Antibody mutations against RsfS

The target is ribosomal silencing factor RsfS from Alphaproteobacteria: MIDVVLDSLDDAKAENTVAIDITGKSSLSDHMVVTSGRSHRHVGAVADQLMRALKDEGYGSPRVEGLPHCDWVLVDGGDVIVHIFRPEVREFYNIEKMWQAEFSDNPN

The starting antibody Fv, numbered sequentially along each chain (H: marks heavy-chain residues, L: light-chain residues, and target residues have no prefix): VH: EVQLQQSGAELVKPGASVKISCKASGYISIYDDINWVKQSRGKSLEWIGYIVLGNGNTNYNQRFKGKATLTVDKSSSTAYIQLNSLTSEDSAVYYCARAEIPTPIVMKYWGQGTSVTVSS VL: DIVMTQTTSSLSASLGDRVTISCRASQDIEKHLNWYQQKPDGTVKLLLYYTSTLHSGVPSRFSGSGSGTDYSLTISNLEPEDIATYYCQQGYSIYLTFGGGTKLEIK

Modelled complex:
């Protein structure tokens, strides 16, 4: 699933994609993916393309929240949860840093 | 069901500070935010800023930078606004309001409001 | 800063009427427009968000429309509990702004 997600985000020109292995930290998902769209409309397009890609690969229809506002769209594929942000919103919430700080350390 | 309970009314002197609490009950996500809104007597609602519960990051209306400080205590699910160097122009009702993911900037749940009166 | 304008500050109508409250933005806000109701006792509730999406528990007699800079809230079949002040708020910018409010009175 993660490979389908990352390929779809790249094809849709999503920006600054980060994938985080959360296996063992969440009972429902193995990966959290955080990415950005350049505008509300681009965020929506990235989300639509991802939903279609997951369905075409046989994973079914994911649960989606945040449409049609597109400030922050959540695509829940089960094993992979994807957060698609406008950049300004992403900066303030910074959810990937919350998980990285709690889950993994960088060498000093 | 989410509820926001604010601290009681404040009567304070000019130049003092006041700290208002907003306690959230029910399920609280670390991704949610608490907004603060000012309403002077007979006036419109004026957005002060918000704070993200999970990381304490703040976004302020420029007009309130230096006047207001937003903080959060995650362990008690309580957000705070501190108002400094109070003047009569700070006399107002102050509301807290919660936005939930993934609809940030939409104030879905509101506290009851806290009246602040600044008098000599 | 995005200025939100509600040119009608006060409105009177009869029970059962349909009323429309207008809100104009100083720039295109791409339907990122929310509506709030403030009762006379000061209680504030979200009615609609993203122009036309009803918040949970809001009666279907409330509806919203608009695009670009021009937005409206419509209340059909006015009931006594609709006595309130109605505020629009834009969420296009992360720096939020409210309209001046429209006070609805029922004759």
């Amino acid at each position: 699933m993660i490979d389908v997600v990352l390929d779809s985000l790249d094809d849709a020109k999503a920006e600054n994609t980060v994938a985080i292995d959360i296996t063992g930290k969440s009972s429902l998902s193995d990966h959290m993916v955080v990415t950005s769209g350049r505008s509300h409309r681009h965020v929506g397009a990235v989300a639509d393309q991802l939903m279609r890609a997951l369905k075409d690969e046989g994973y079914g229809s994911p649960r989606v929240e945040g449409l049609p506002h597109c400030d922050w769209v959540l695509v829940d594929g089960g094993d992979v949860i994807v957060h698609i942000f406008r950049p300004e919103v992403r900066e303030f919430y910074n959810i990937e840093k919350m998980w990285q700080a709690e889950f993994s350390d960088n060498p000093n | 069901e989410v509820q926001l309970q604010q601290s009681g009314a404040e009567l304070v002197k000019p130049g003092a500070s006041v700290k208002i609490s907003c306690k959230a009950s029910g399920y609280i996500s670390i991704y949610d935010d608490i907004n603060w809104v000012k309403q002077s007597r007979g006036k419109s609602l004026e957005w002060i800023g918000y704070i993200v519960l999970g990381n304490g990051n703040t976004n302020y209306n420029q007009r309130f930078k230096g006047k207001a400080t937003l903080t959060v205590d995650k362990s008690s699910s309580t957000a705070y606004i501190q108002l400094n160097s109070l003047t009569s122009e700070d006399s107002a009702v102050y509301y807290c309001a919660r936005a939930e993911i993934p609809t940030p900037i939409v104030m879905k749940y509101w506290g009851q409001g806290t009246s602040v009166t600044v008098s000599s | 800063d995005i200025v939100m304008t509600q040119t009608t500050s006060s409105l009177s109508a009869s029970l059962g009427d349909r009323v429309t409250i207008s809100c104009r933005a100083s720039q295109d806000i791409e339907k990122h427009l929310n509506w709030y109701q403030q009762k006379p006792d000061g209680t504030v509730k979200l009615l609609l968000y993203y122009t036309s999406t009803l918040h949970s528990g809001v009666p279907s007699r409330f509806s919203g429309s608009g695009s670009g800079t021009d937005y409206s809230l419509t209340i059909s079949n006015l009931e006594p509990e609709d006595i309130a002040t109605y505020y629009c708020q834009q969420g296009y910018s992360i720096y939020l702004t409210f309209g001046g409010g429209t006070k609805l009175e029922i004759k």

All structures and binding outcomes here are computed predictions, not measurements.

1. Q: What do T to Y at position H:58, H to Y at position L:32 and Y to E at position L:92 together do to predicted affinity? A: They lower it. Originally, L:H32 hydrogen-bonds to H40 and the H69 backbone, L:Y92 rests on H40 and bonds through its backbone to R86, and H:T58 only grazes F92. The mutant has no reliable modelled placement. Disruption around H40 is plausible, but no single mutation can be blamed.

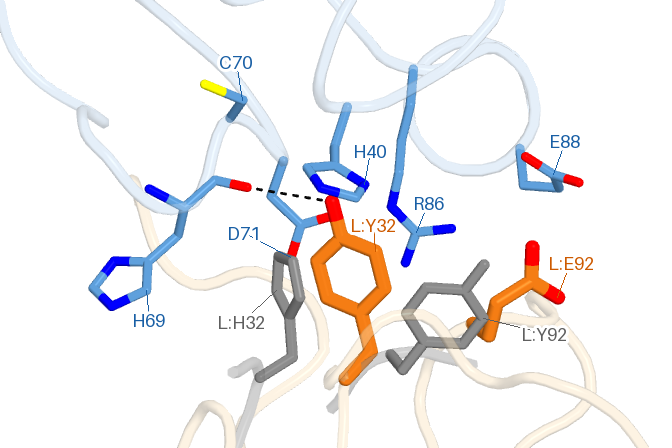
H to Y at position L:32 and Y to E at position L:92 near H40, H69 and R86, with old side chains gray, new ones orange and target residues blue. The close-ups each come from a single predicted structure, whose polar contacts are dashed; only those that persist from model to model count as bonds in the text.

2. Q: Is Y to F at position L:49 worth pursuing for binding? A: Not for binding; the prediction is about the same. This framework tyrosine lies against H69, which phenylalanine only brushes. The H:Y31 contact with W72 and the L:H32 hydrogen bond to H40 also disappear, suggesting some slack in these interactions. The starting design remains the running best.

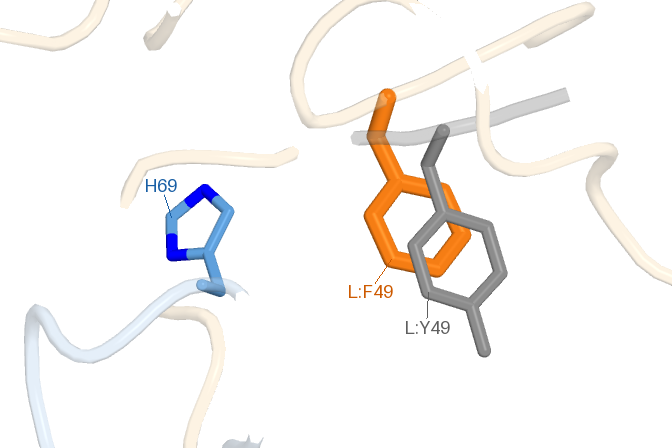
Y to F at position L:49, beside H69.

3. Q: Consider I to V at position L:94. Does it raise, lower or preserve predicted binding? A: It roughly preserves it. In CDR-L3, isoleucine touches E88 and F92, while the shorter valine keeps only F92. Elsewhere H:Y50 gains F92 and H:T103 loses H69. Reaching E88 appears dispensable, and the mutation is not kept.

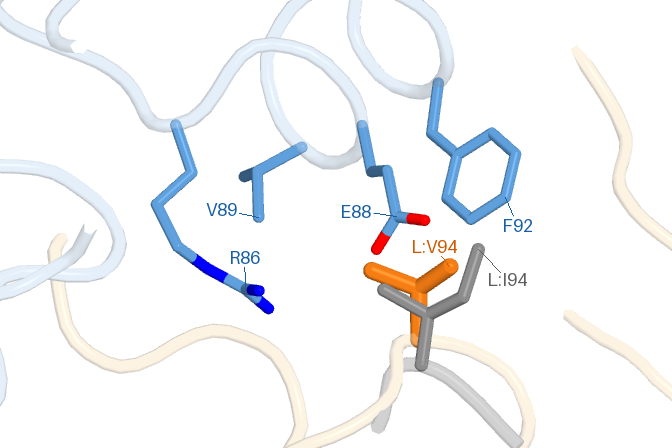
I to V at position L:94, near E88 and F92.

4. Q: What does I to F at position H:105 do to predicted affinity? A: It raises it greatly. This CDR-H3 isoleucine hardly reaches D71, whereas phenylalanine settles against both D71 and V89. The larger ring probably fills spare room and buries the nonpolar valine. H:Y50 also gains F92, although H:I30 loses M98 and L:H32 loses its hydrogen bond to H40. This mutant becomes the running best.

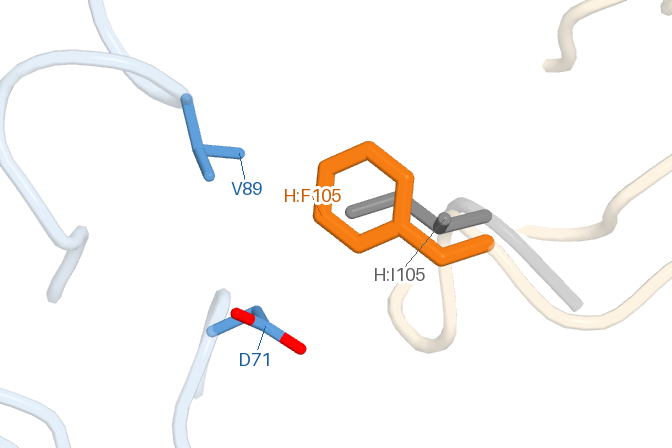
I to F at position H:105, beside D71 and V89.

5. Q: Is Y to E at position L:50 worth pursuing? A: No, it is predicted to bind far worse. The CDR-L2 tyrosine lies against P68 and H69 in a target loop, and with glutamate the complex cannot be modelled with confidence. Proline and histidine rings suit an aromatic partner, so a flexible, charged side chain is probably a poor substitute.

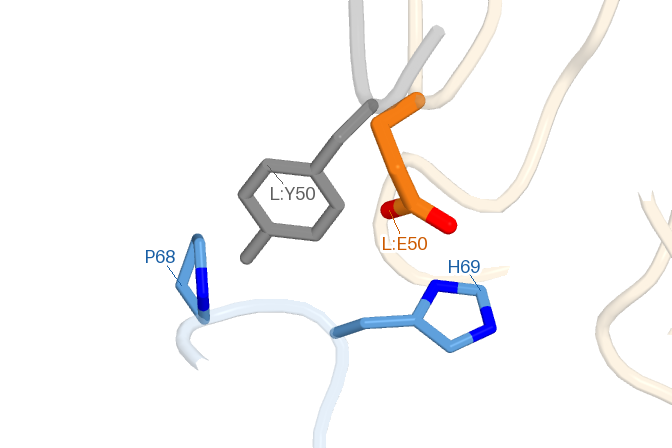
Y to E at position L:50, beside P68 and H69.

6. Q: Consider F to R at position H:105. Does it raise, lower or preserve predicted binding? A: It lowers it sharply. The ring against D71 and V89 is gone, and no dependable binding geometry emerges. Although arginine could in principle pair with D71, this spot seems to favor nonpolar bulk over an opposite charge. H:F105 stays.

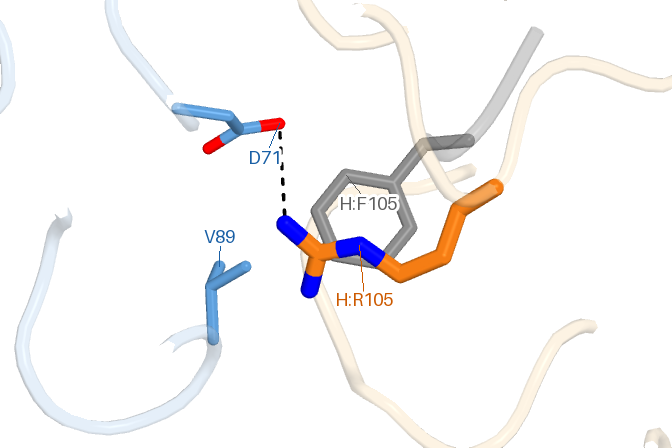
F to R at position H:105, near D71 and V89.

7. Q: What do N to S at position H:55, F to L at position H:105 and Y to V at position L:92 do to predicted affinity? A: They lower it. Serine keeps the M98 contact but loses asparagine's hydrogen bonds to the F92 and Y93 backbone. Leucine gives up D71 and V89 and merely skims R86. Valine trades the H40 contact for a backbone bond to R86. Gains elsewhere, including bonds from L:E30 and L:H32 to H40, evidently do not compensate, though the individual costs cannot be separated.

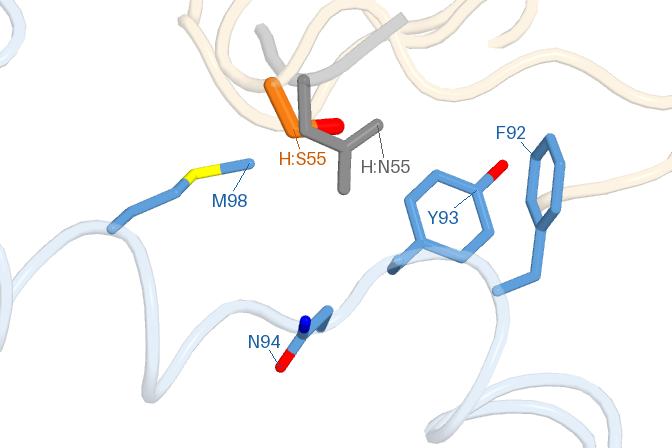
N to S at position H:55, near F92, Y93 and M98.

8. Q: Is N to R at position H:55 worth pursuing? A: No, predicted binding is far worse. This CDR-H2 asparagine bonds to the backbone of F92 and Y93 and touches M98; with arginine, the antibody's placement becomes uncertain. The compact amide probably fits this helical stretch at a distance that neither long arginine nor short serine matches.

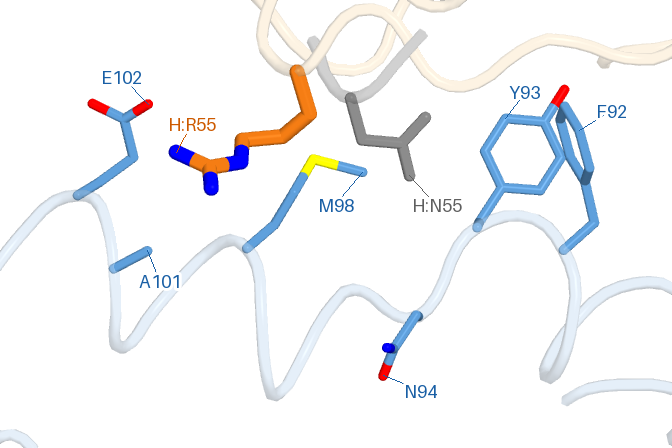
N to R at position H:55, near F92, Y93, N94 and M98.

9. Q: Consider D to Y at position H:33. Does it raise, lower or preserve predicted binding? A: It lowers it. The CDR-H1 aspartate hydrogen-bonds to Y93, while tyrosine simply leans on it. H:Y31 gains Y93 and L:H32 regains its bond to H40, but H:Y50 loses F92. A small acceptor for the Y93 hydroxyl seems more useful here than another ring, so H:D33 stays.

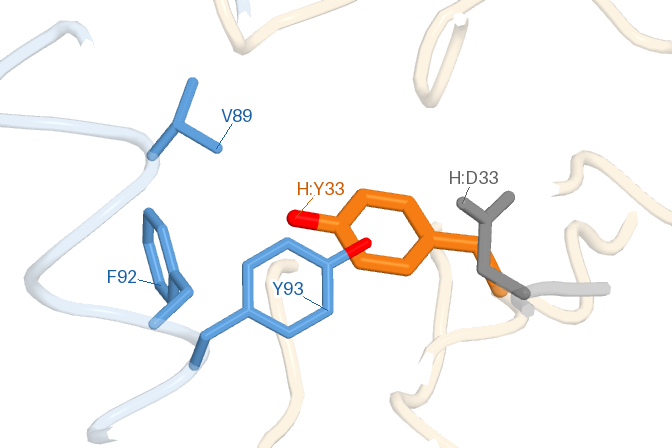
D to Y at position H:33, near F92 and Y93.

10. Q: What do T to I at position H:58, P to Q at position H:104 and Y to R at position L:92 do to predicted affinity? A: They lower it greatly. In the running best, H:P104 nestles against D71 and Y93, L:Y92 touches H40, and H:T58 is marginal to F92. The mutant yields no trustworthy complex. Losing proline may loosen CDR-H3, but either accompanying mutation could contribute.

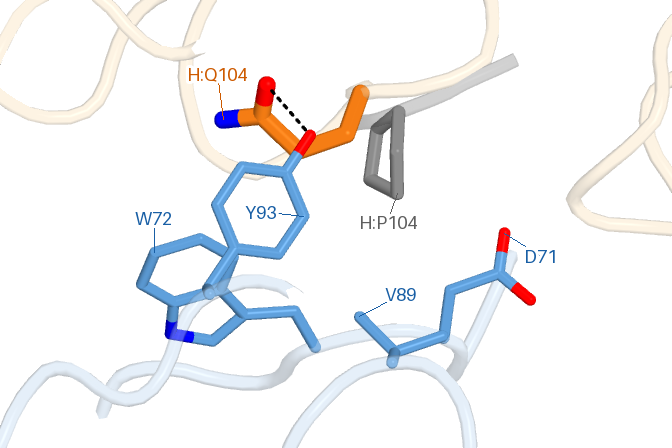
P to Q at position H:104, near D71 and Y93.

11. Q: Is the mutant with P to L at position H:102, T to S at position H:103 and I to L at position L:94 worth pursuing? A: No, it is predicted to bind worse. H:L102 keeps proline's contacts with E65 and W72 and adds L74, and L:L94 still touches E88 and F92. However, H:S103 loses threonine's contact with H69 and finds no stable partner. That loss may contribute, but the cause is not isolated.

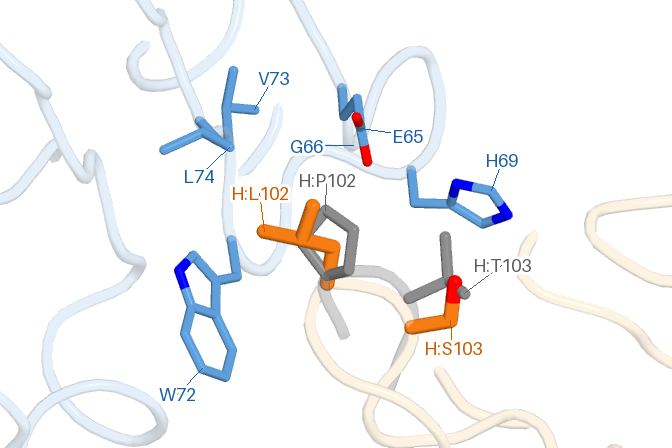
P to L at position H:102 and T to S at position H:103, near E65, H69, W72 and L74.

12. Q: Consider P to R at position H:104. Does it raise, lower or preserve predicted binding? A: It lowers it sharply. Proline fits against D71 and Y93, whereas arginine leaves the binding mode unresolved. Together with the glutamine mutant, this suggests that the site favors a compact residue that stiffens the loop over a long polar one. H:P104 stays.

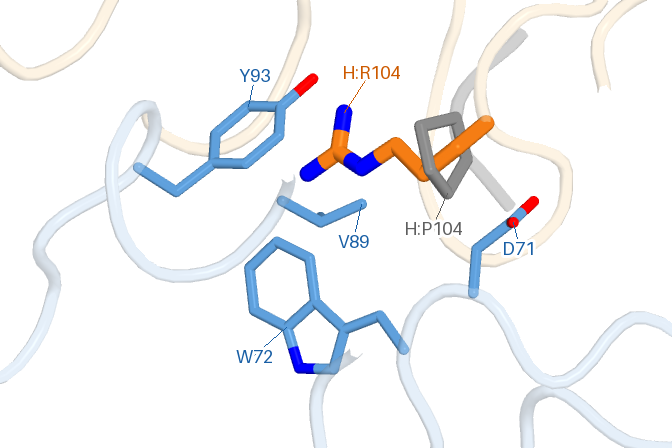
P to R at position H:104, near D71, W72 and Y93.

13. Q: What does P to Y at position H:102 do to predicted affinity? A: It raises it. Tyrosine retains E65 and W72 and extends to L74, while H:V52 gains F92. A broad ring plausibly covers this largely nonpolar strand surface better than proline. Leucine reaches the same residues in mutant 11, so either ring shape matters or the other mutations there mask a benefit. This mutant becomes the running best.

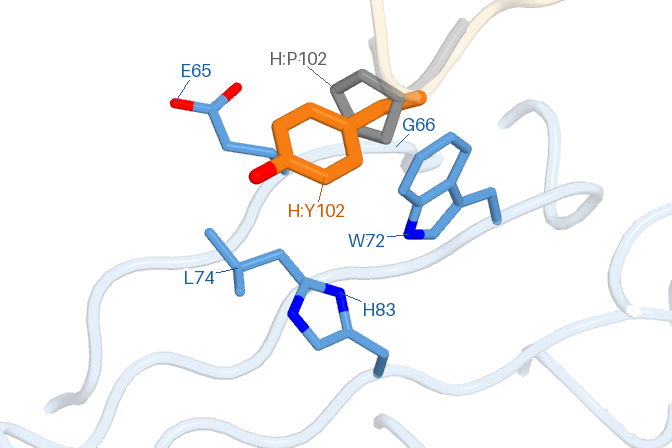
P to Y at position H:102, near E65, W72 and L74.

14. Q: Is the mutant with Y to F at position H:50, I to G at position H:101 and T to Y at position H:103 worth pursuing? A: Yes, it is predicted to bind better. H:F50 stays on F92, and H:G101 gives up most of isoleucine's contact with W72. Where threonine touches only H69, H:Y103 spreads across E65, G66 and H69, hydrogen-bonding to E65 and the G66 backbone. H:Y31 gains H83, and H:V52 loses F92. The new tyrosine is a plausible source of the gain, but it is not tested alone. All three mutations join the running best.

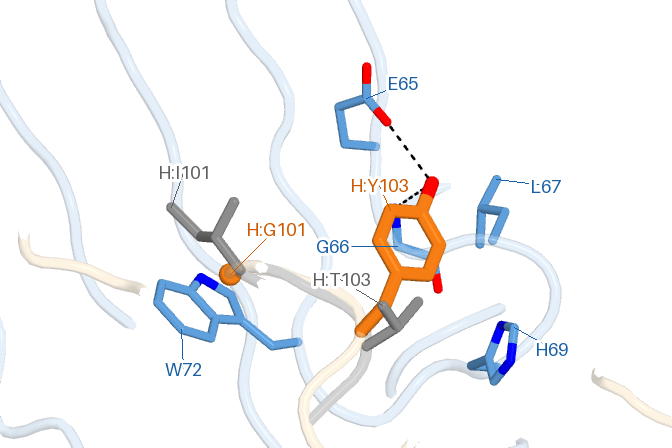
T to Y at position H:103 and I to G at position H:101, near E65, G66, H69 and W72.

15. Q: Consider Y to F at position L:92. Does it raise, lower or preserve predicted binding? A: It roughly preserves it. Either ring rests against H40, so the hydroxyl appears to add little. The running best keeps tyrosine.

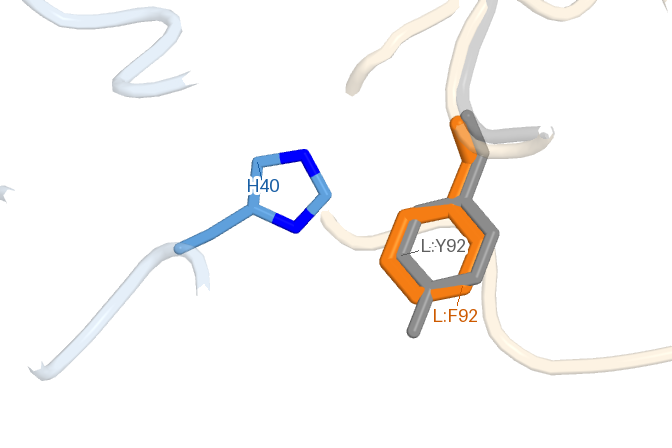
Y to F at position L:92, beside H40.

16. Q: What do N to R at position H:57, Y to V at position H:102 and Y to H at position H:103 do to predicted affinity? A: They lower it greatly. H:R57 still touches F92 but shifts its hydrogen bond from that residue's backbone to the backbone of E91. H:V102 keeps E65 and W72 but trades L74 for G66. H:H103 touches G66 and bonds to H69, yet loses the bonds to E65 and G66, and H:Y31 loses H83. Shrinking both tyrosines probably weakens the CDR-H3 fit, though the arginine may share responsibility.

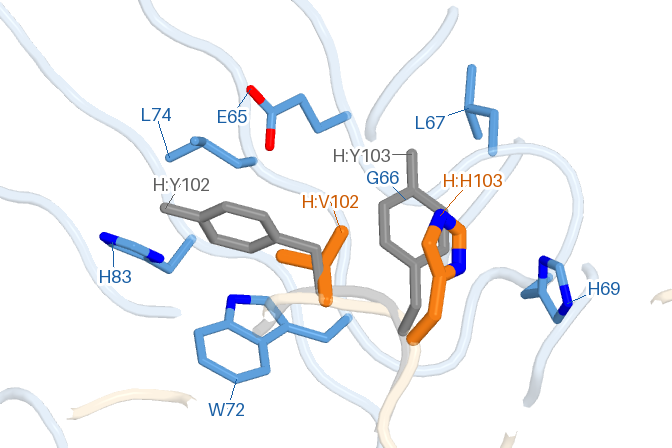
Y to V at position H:102 and Y to H at position H:103, near E65, G66, H69, W72 and L74.

The overall best is mutant 14, which carries H:F50, H:G101, H:Y102, H:Y103 and H:F105. It has a confidently modelled interface and is predicted to bind far better than the start.

Its sequence is: VH: EVQLQQSGAELVKPGASVKISCKASGYISIYDDINWVKQSRGKSLEWIGFIVLGNGNTNYNQRFKGKATLTVDKSSSTAYIQLNSLTSEDSAVYYCARAEGYYPFVMKYWGQGTSVTVSS VL: DIVMTQTTSSLSASLGDRVTISCRASQDIEKHLNWYQQKPDGTVKLLLYYTSTLHSGVPSRFSGSGSGTDYSLTISNLEPEDIATYYCQQGYSIYLTFGGGTKLEIK

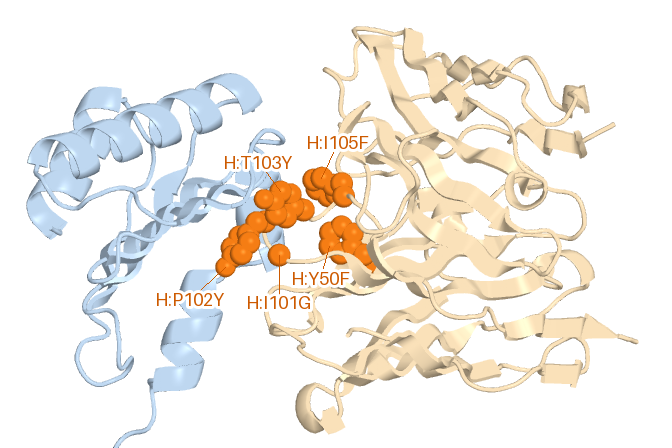
The final complex, with the target pale blue, the binder pale orange and side chains that differ from the start as orange spheres.

The predictions favor an aromatic CDR-H3: phenylalanine at H:105 against D71 and V89, tyrosine at H:102 over E65, W72 and L74, and, on less direct evidence, tyrosine at H:103 bonding to E65 and G66. Among these rings, H:104 is best left as proline.

Around F92 and Y93, they favor short hydrogen-bonding side chains: H:D33, H:N55 and probably H:N57. H:Y31, never mutated, spans W72, H83, I95 and M98 and bonds to W99. The light chain supplies rings, with L:Y50 on P68 and H69, L:H32 on H40 and H69, and tyrosine or phenylalanine at L:92 on H40. The hydroxyl at L:49 and the extra carbon of isoleucine at L:94 matter little.

The predictions argue against arginine at H:55, H:104 or H:105, even with D71 near the latter two, and against glutamate at L:50 or tyrosine at H:33. This surface appears to reward rings where there is room for them and small polar groups where hydrogen bonds already fit.